Engineer: The target is a bacterial VOC family protein, with this sequence: MSEQDSGTPTPPPPGAIVWHDLTVPDADGVADFYRAVCGWSSEPVAMDGYNDHAMTRADGEVIGGVCHARGVNADLPPTWLVYVQVADLRASLDEVRARGGEVLREPHSLGSYGEMAVIRDPAGAALALMGPPRDDG

The starting minibinder is: GKKEKVKEVKISLEDNPKDPKLYRLTAEIFFENGEVVTLVEIIPKSKLSKETIRRKLYKLLMILMMFYGSDADLFDAFMRAANEFLNQ

Computed backbone of the complex, before any changes:
């Protein structure tokens, strides 16, 4: 039995919801909205000439992101996306297509961390999927 | 996202000043241009364990990768800091 590497972060099991974010044209104004409405705070995340926002609870814990709809995110629907961990992203996307869903954003690499895609279910609801990194070698 | 060069990652676990039943697991990312990004995960003291810490560190890494993309230097710096923290 190999010893577990106690020195590495541990990914959640497949099926877990691992993140939430919102992508909108005016993330600054919308972050202000949620600070007032939900009692959240935020940490600015500097981008090229603007900030995205890591939204936090009053105790400081990060709960999600409020991000500008720019670049590769420009066409994402303006709704809170839930990110679900899956065991095999490409297999999940095959199931999406086979079952009347749609792939809104093809897999995008997060380097050694993994990759993600955005889908729409047959009812029209958007969801993000997160999978392990692709290992070619 | 803007790709600024990471200088250092520091990870710490401290009492939460607002609630004595909670810890704050903090990641501070120092960039060469002087910017600092600070992200926090909360751990109830009653739930503290190596496994809980490992899962919260994974979430902090995920958050960083969502904002900074596939930045290999940031990933490596975070993993080194996490490894050192978990093995102290």
């Amino acid at each position: 039995m190999s010893e577990q590497d106690s020195g590495t972060p541990t990914p959640p099991p497949p099926g877990a919801i691992v993140w939430h974010d919102l992508t909108v044209p005016d993330a600054d104004g919308v972050a202000d909205f949620y600070r007032a409405v939900c009692g959240w705070s935020s940490e600015p995340v500097a981008m090229d000439g603007y900030n995205d926002h890591a939204m936090t609870r009053a105790d400081g814990e990060v709960i999600g992101g409020v991000c500008h709809a720019r670049g590769v995110n420009a066409d994402l629907p303006p709704t809170w996306l839930v990110y679900v961990q899956v065991a095999d992203l490409r297999a999940s996307l095959d199931e999406v297509r086979a079952r009347g869903g749609e792939v809104l954003r093809e897999p995008h690499s997060l380097g050694s961390y993994g990759e993600m895609a955005v889908i729409r279910d047959p009812a029209g609801a958007a969801l993000a999927l997160m999978g392990p990194p692709r290992d070619d070698g | 996202g803007k790709k600024e060069k990471v200088k250092e990652v520091k990870i710490s676990l401290e009492d939460n000043p607002k609630d004595p039943k909670l810890y704050r697991l903090t990641a501070e990312i120092f960039f060469e241009n002087g910017e600092v990004v600070t992200l926090v995960e909360i751990i109830p003291k009653s739930k503290l364990s190596k496994e809980t810490i490992r899962r919260k560190l994974y979430k902090l890494l995920m958050i960083l990768m969502m904002f900074y993309g596939s930045d290999a230097d940031l990933f490596d710096a975070f993993m080194r800091a996490a490894n050192e923290f978990l093995n102290q």

Analyst: Every structure and outcome here is a computed prediction, and none has been confirmed by experiment.

Engineer: The first candidate is p.Ile42Tyr/p.Arg55Gln. Binder Ile42, on the third strand, touches target Asp59 and Glu61, while Arg55, on the first helix, grazes target Thr10 and Pro13. What does the pair do to affinity?

Analyst: It lowers predicted affinity sharply. No reliable bound arrangement emerges, so contacts can't tell us which mutation is responsible.

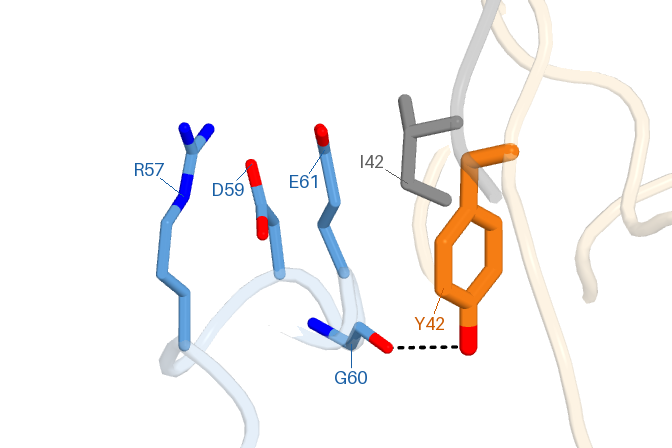
The p.Ile42Tyr site beside target Arg57, Asp59, Gly60 and Glu61, with the old side chain gray, the new one orange and target residues blue. These views use one predicted model apiece and draw its polar contacts as dashes; the text counts only contacts that most of the models share.

Engineer: Does p.Arg55Leu alone, at that lightly touching position, cost us anything?

Analyst: Yes, predicted binding drops. Leu55 makes no lasting contact, and binder Leu57 loses target Pro9. A long polar side chain may suit this edge better.

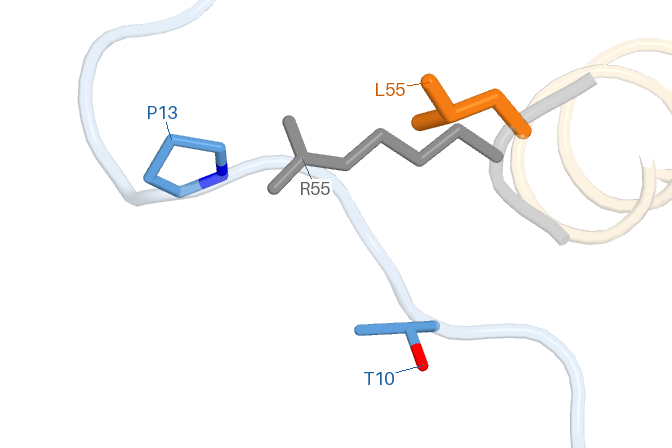
The p.Arg55Leu site with target Thr10 and Pro13.

Engineer: Is complex formation favoured by p.Ile42Glu, replacing the isoleucine against target Asp59 and Glu61?

Analyst: It is strongly disfavoured in the prediction, with no dependable docking. A carboxylate between two acidic target residues is probably repelled.

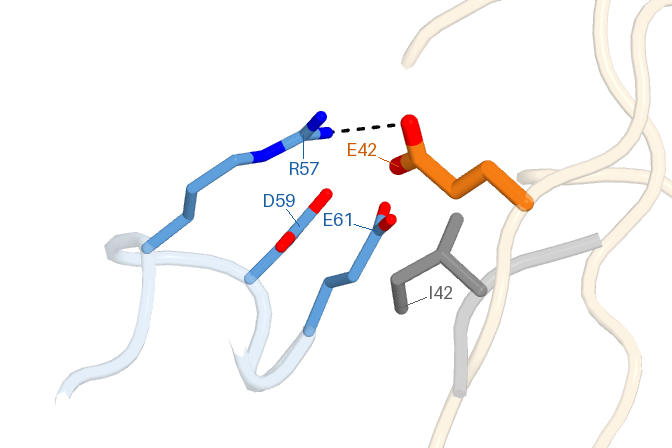
The p.Ile42Glu site with target Arg57, Asp59 and Glu61.

Engineer: Binder Met62, on the first helix, meets target Trp19, Tyr113 and Met130. Would p.Met62Ile beat the parent sequence?

Analyst: Most likely, by a wide predicted margin. Ile62 keeps target Met130 and trades the two aromatics for Pro12 and Val18. A stiffer, branched side chain seems to fit this hydrophobic patch better. This becomes the parent sequence.

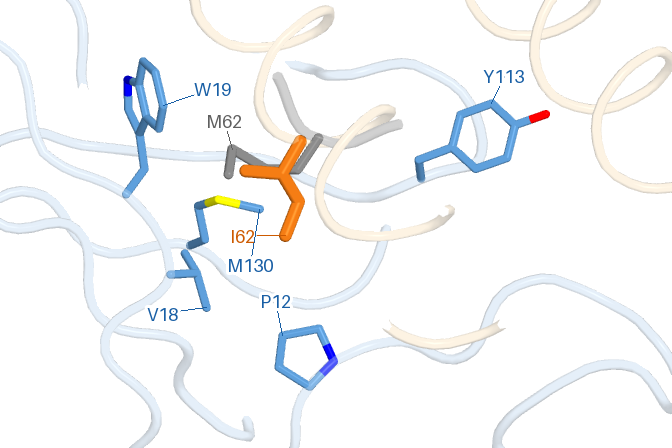
The p.Met62Ile site with target Pro12, Val18, Trp19, Tyr113 and Met130.

Engineer: What would you expect from p.Ile42Val/p.Tyr58Trp? Binder Ile42 still touches target Asp59 and Glu61, and Tyr58, on the first helix, lies along target Pro9 through Pro12.

Analyst: Expect stronger binding, probably. Val42 keeps the same partners, while Trp58 covers the proline-rich stretch and also reaches target Tyr113. The larger ring is a plausible reason, though the mutations aren't separated. Both carry forward.

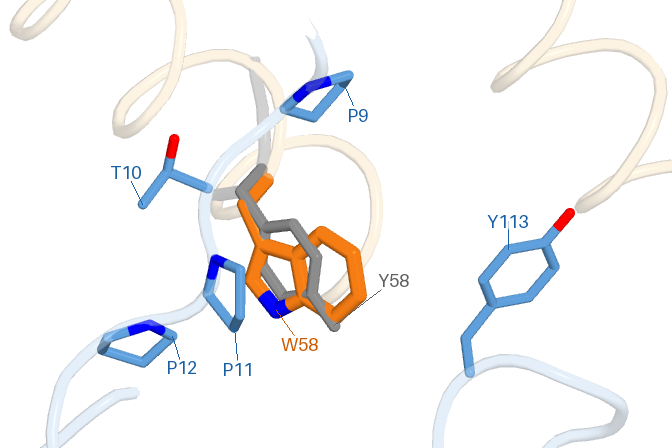
The p.Tyr58Trp site with target Pro9, Thr10, Pro11, Pro12 and Tyr113.

Engineer: On the same helix, binder Ile63 touches target Trp19 and Val62, and Met66 sits among target Trp19, Tyr83, Leu110, Met116 and Met130. Is binding enhanced by p.Ile63Trp/p.Met66Phe?

Analyst: No, it is predicted to diminish. Trp63 adds target Val45 and Ala54, but Phe66 keeps only Trp19 and shifts toward Asp21 and Cys67. Either rigid ring could be a poor fit.

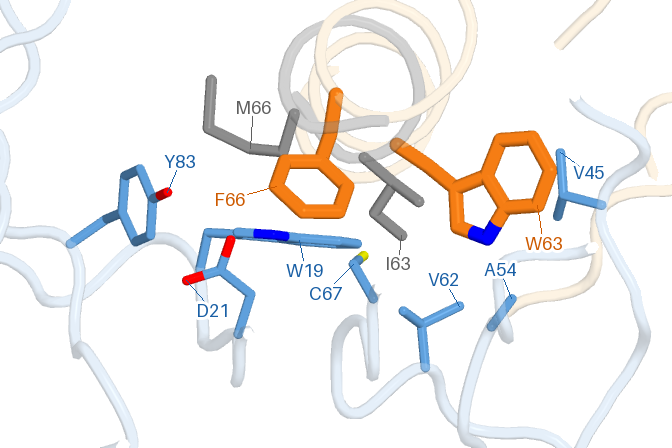
The p.Ile63Trp/p.Met66Phe sites with target Trp19, Asp21, Val45, Ala54, Val62, Cys67 and Tyr83.

Engineer: Binder Leu61, also on that helix, rests against target Tyr113. Tell me what p.Leu61Asn does to affinity.

Analyst: It lowers it greatly, by prediction. Asn61 still touches that tyrosine and even hydrogen-bonds to it, but the binder's third strand loses target Val45 and Ala46. The polar bond apparently can't replace leucine's hydrophobic surface.

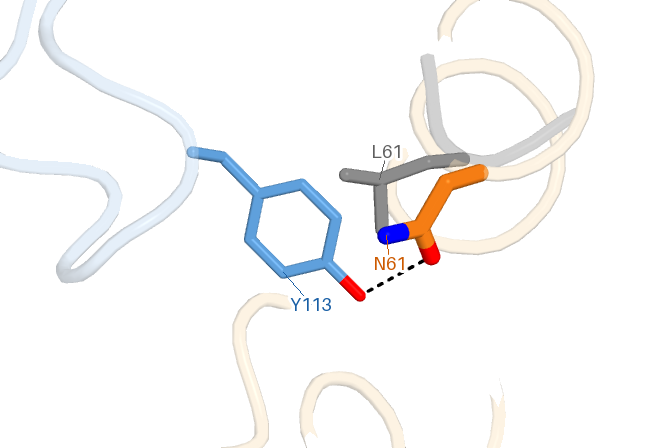
The p.Leu61Asn site with target Tyr113.

Engineer: Binder Val40, on the third strand, touches target Gly60 and pairs backbones with target Val62. Asp76, on the second helix, hydrogen-bonds to target Tyr113. Does p.Val40Ser/p.Asp76Leu cost us anything?

Analyst: No, predicted binding holds. Ser40 loses the glycine contact but retains the backbone bond, and Leu76 has no stable partner. Neither original side chain looks essential. The parent sequence stays.

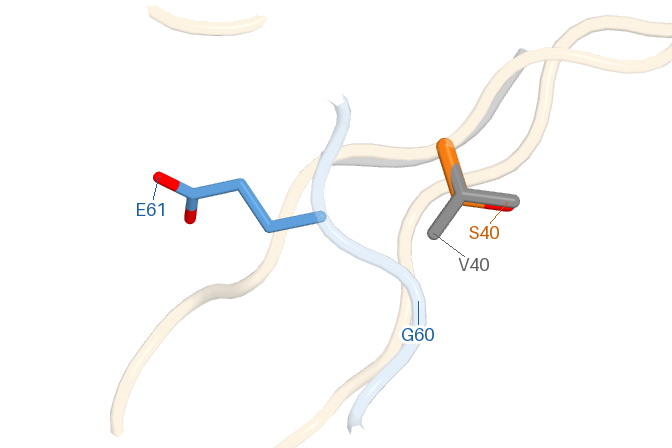
The p.Val40Ser site with target Gly60 and Glu61.

Engineer: Is complex formation favoured by p.Met66Lys, in the pocket around target Trp19 and Tyr83?

Analyst: It is heavily disfavoured in the model. Lys66 forms a salt bridge with target Asp21 and keeps Tyr83, but gives up the rest of the pocket. Together with the phenylalanine candidate, this suggests the site wants something both nonpolar and flexible.

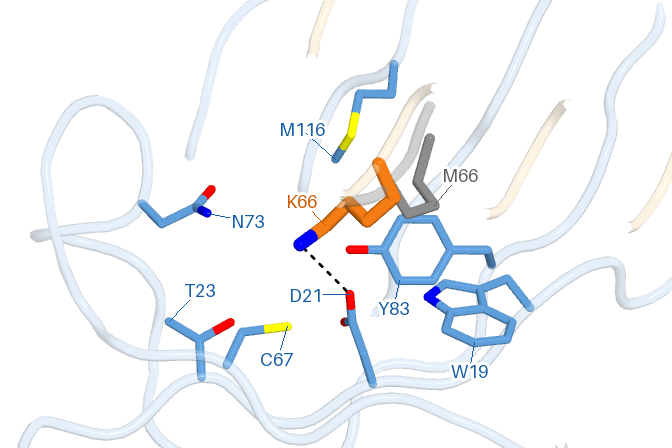
The p.Met66Lys site with target Trp19, Asp21, Thr23, Cys67, Asn73, Tyr83 and Met116.

Engineer: Binder Leu39, on the third strand, leans on target Val62. Would p.Leu39Arg outdo the parent sequence?

Analyst: Probably not; it is predicted to fall far short. Arg39 leaves the valine for a salt bridge with target Glu43, and nearby binder residues lose target Val45 and Ala46. An ion pair is likely poor compensation for that nonpolar contact.

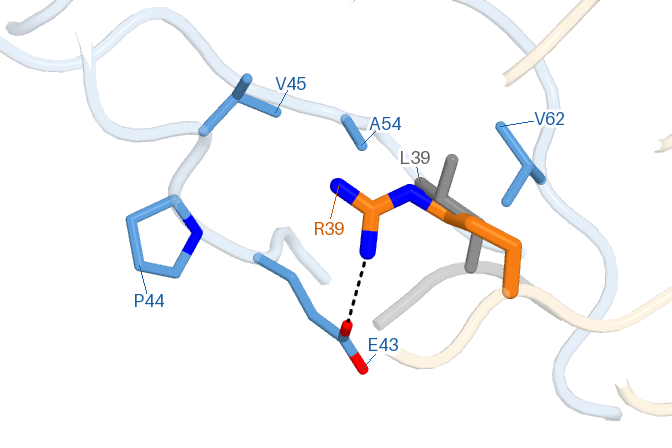
The p.Leu39Arg site with target Glu43, Pro44, Val45, Ala54 and Val62.

Engineer: What would you expect from p.Glu41Leu/p.Gly69Pro? Binder Glu41, on the third strand, sits near target Glu61, and Gly69, in the loop after the first helix, makes a backbone hydrogen bond to target His108.

Analyst: Expect tighter binding. Leu41 lies against that glutamate without the charge repulsion, and Pro69 keeps the hydrogen bond while perhaps stiffening the loop. Either could help, despite binder Lys56 losing its salt bridge to target Glu61. This is the new parent sequence.

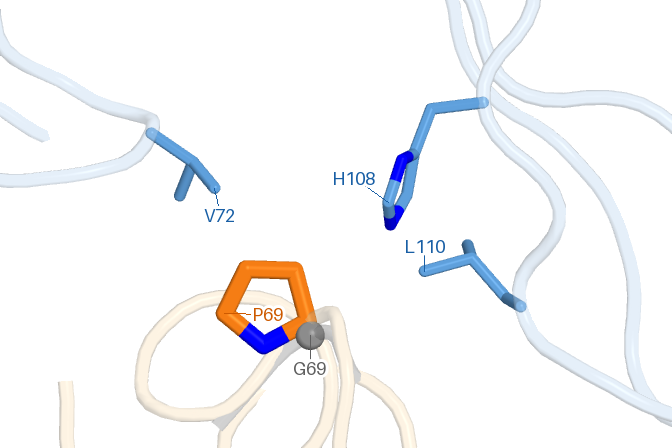
The p.Gly69Pro site with target Val72, His108 and Leu110.

Engineer: Is binding enhanced by p.Ile63Val, where the isoleucine meets target Trp19 and Val62?

Analyst: No, the prediction is essentially unaltered. Val63 reaches both partners, so the extra carbon seems dispensable. We keep isoleucine.

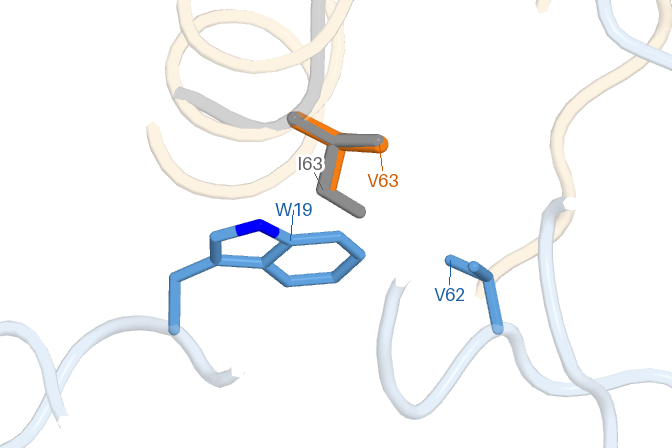
The p.Ile63Val site with target Trp19 and Val62.

Engineer: Binder Arg24, on the second strand, hydrogen-bonds to the backbone of target Asp59, and Val42 touches target Asp59 and Glu61. What does p.Arg24His/p.Val42Lys do to affinity?

Analyst: It lowers predicted affinity. His24 only brushes the aspartate. Lys42 forms a salt bridge with it but comes close to the target's positive Arg57. Either the lost hydrogen bond or that repulsion could be responsible.

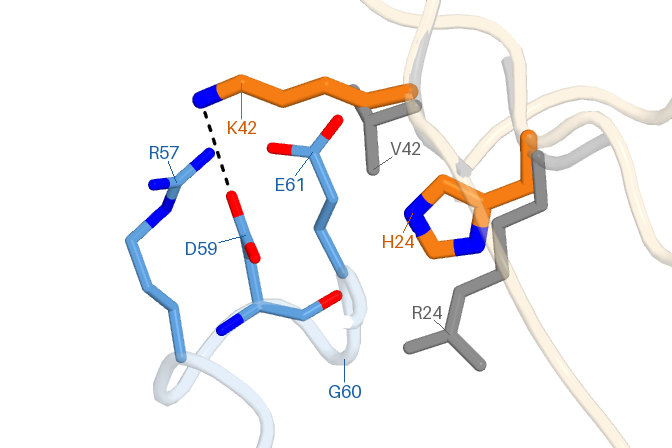
The p.Arg24His/p.Val42Lys sites with target Arg57, Asp59, Gly60 and Glu61.

Engineer: Binder Lys18, in a loop, touches target Asp59, and Lys59, on the first helix, touches target Val18. Do we lose anything with p.Lys18Ala/p.Lys59Gln?

Analyst: No, modelled binding stays level. Ala18 still meets the aspartate, and Gln59 hydrogen-bonds to the valine's backbone. Neither charge appears necessary, and the parent sequence stands.

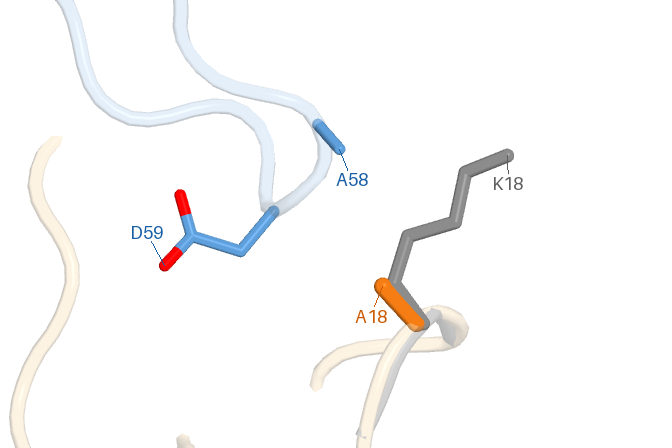
The p.Lys18Ala site with target Ala58 and Asp59.

Engineer: Binder Lys2, near the N-terminus, contacts target Ala46 and Met47, with Val42 against the acidic loop as before. Is complex formation favoured by p.Lys2Gln/p.Val42Lys?

Analyst: The prediction disfavours it. Gln2 loses both contacts, and Lys42 again pairs with target Asp59 while approaching Arg57. Two setbacks sharing Lys42 make it a suspect, though it never appears alone.

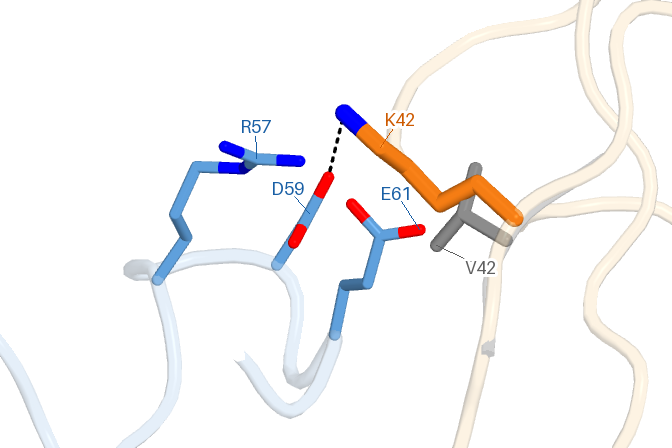
The p.Val42Lys site with target Arg57, Asp59 and Glu61.

Engineer: Would p.Ile63Trp by itself, beside target Trp19 and Val62, beat the parent sequence?

Analyst: Probably not; predicted binding is much weaker. Trp63 again adds target Val45 and Ala54, but binder Val37 loses Val45, and more distant contacts go too. Since valine is tolerated here, the bulky ring probably crowds the interface.

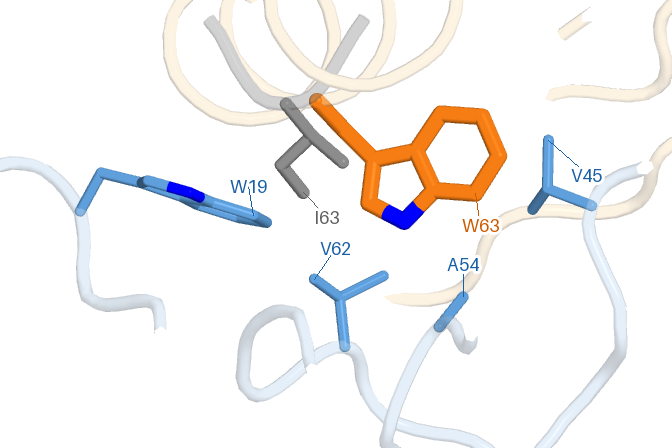
The p.Ile63Trp site with target Trp19, Val45, Ala54 and Val62.

Engineer: What would you expect from p.Val42Asp/p.Trp58Phe? Binder Val42 touches target Asp59 and Glu61, and Trp58 spans target Pro9 through Pro12 and Tyr113.

Analyst: Expect much weaker binding. Asp42 gains a salt bridge with target Arg57 but faces both acidic residues, echoing the glutamate candidate. Phe58 keeps the proline stretch and loses the tyrosine. Both may contribute.

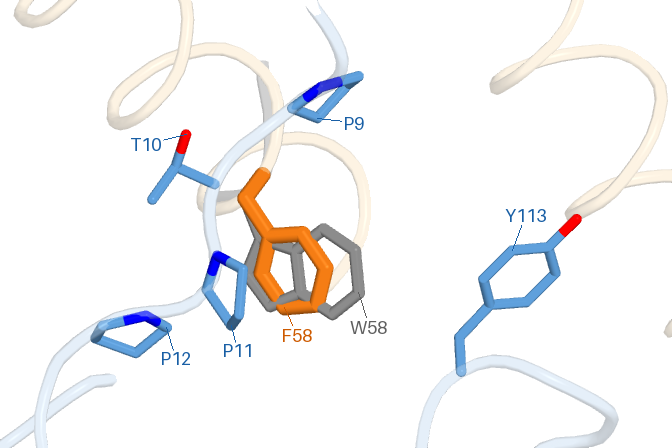
The p.Trp58Phe site with target Pro9, Thr10, Pro11, Pro12 and Tyr113.

Engineer: Which design comes out best?

Analyst: The one carrying p.Glu41Leu/p.Ile42Val/p.Tyr58Trp/p.Met62Ile/p.Gly69Pro, with a confidently modelled interface and far stronger predicted binding than the start. Its sequence is: GKKEKVKEVKISLEDNPKDPKLYRLTAEIFFENGEVVTLVLVIPKSKLSKETIRRKLWKLLIILMMFYPSDADLFDAFMRAANEFLNQ

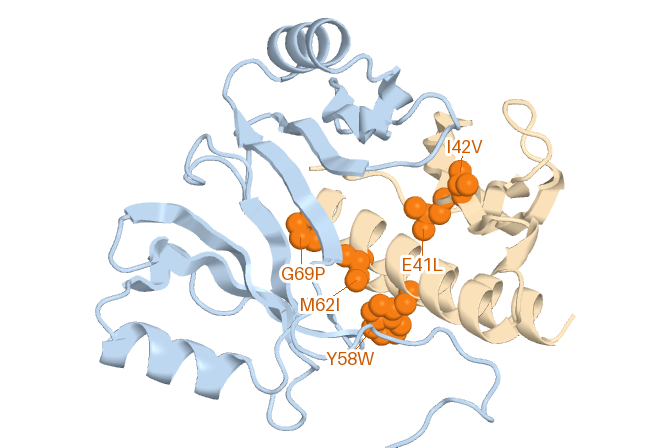
The final complex, with the target pale blue, the binder pale orange and side chains that differ from the start as orange spheres.

Engineer: So what does this target want from a binder?

Analyst: The predictions favour a hydrophobic face on the binder's first helix: a large aromatic at 58 along the target's prolines, leucine at 61 against target Tyr113, isoleucine at 62, a modest branched residue at 63 and flexible methionine at 66. Binder Phe67, never varied, also fills a broad patch around target Trp19 and Val45.

On the binder's third strand, they favour backbone bonds from positions 40 and 42 to target Val62 and Glu61, with aliphatic side chains at 39, 41 and 42. Proline suits loop position 69, and arginine is preferred over leucine at 55. Positions 18, 40, 59 and 76 look more forgiving.

They argue against tryptophan at 63, against charge at 42, especially negative charge, and against trading nonpolar contact at 39, 61 or 66 for a salt bridge or hydrogen bond.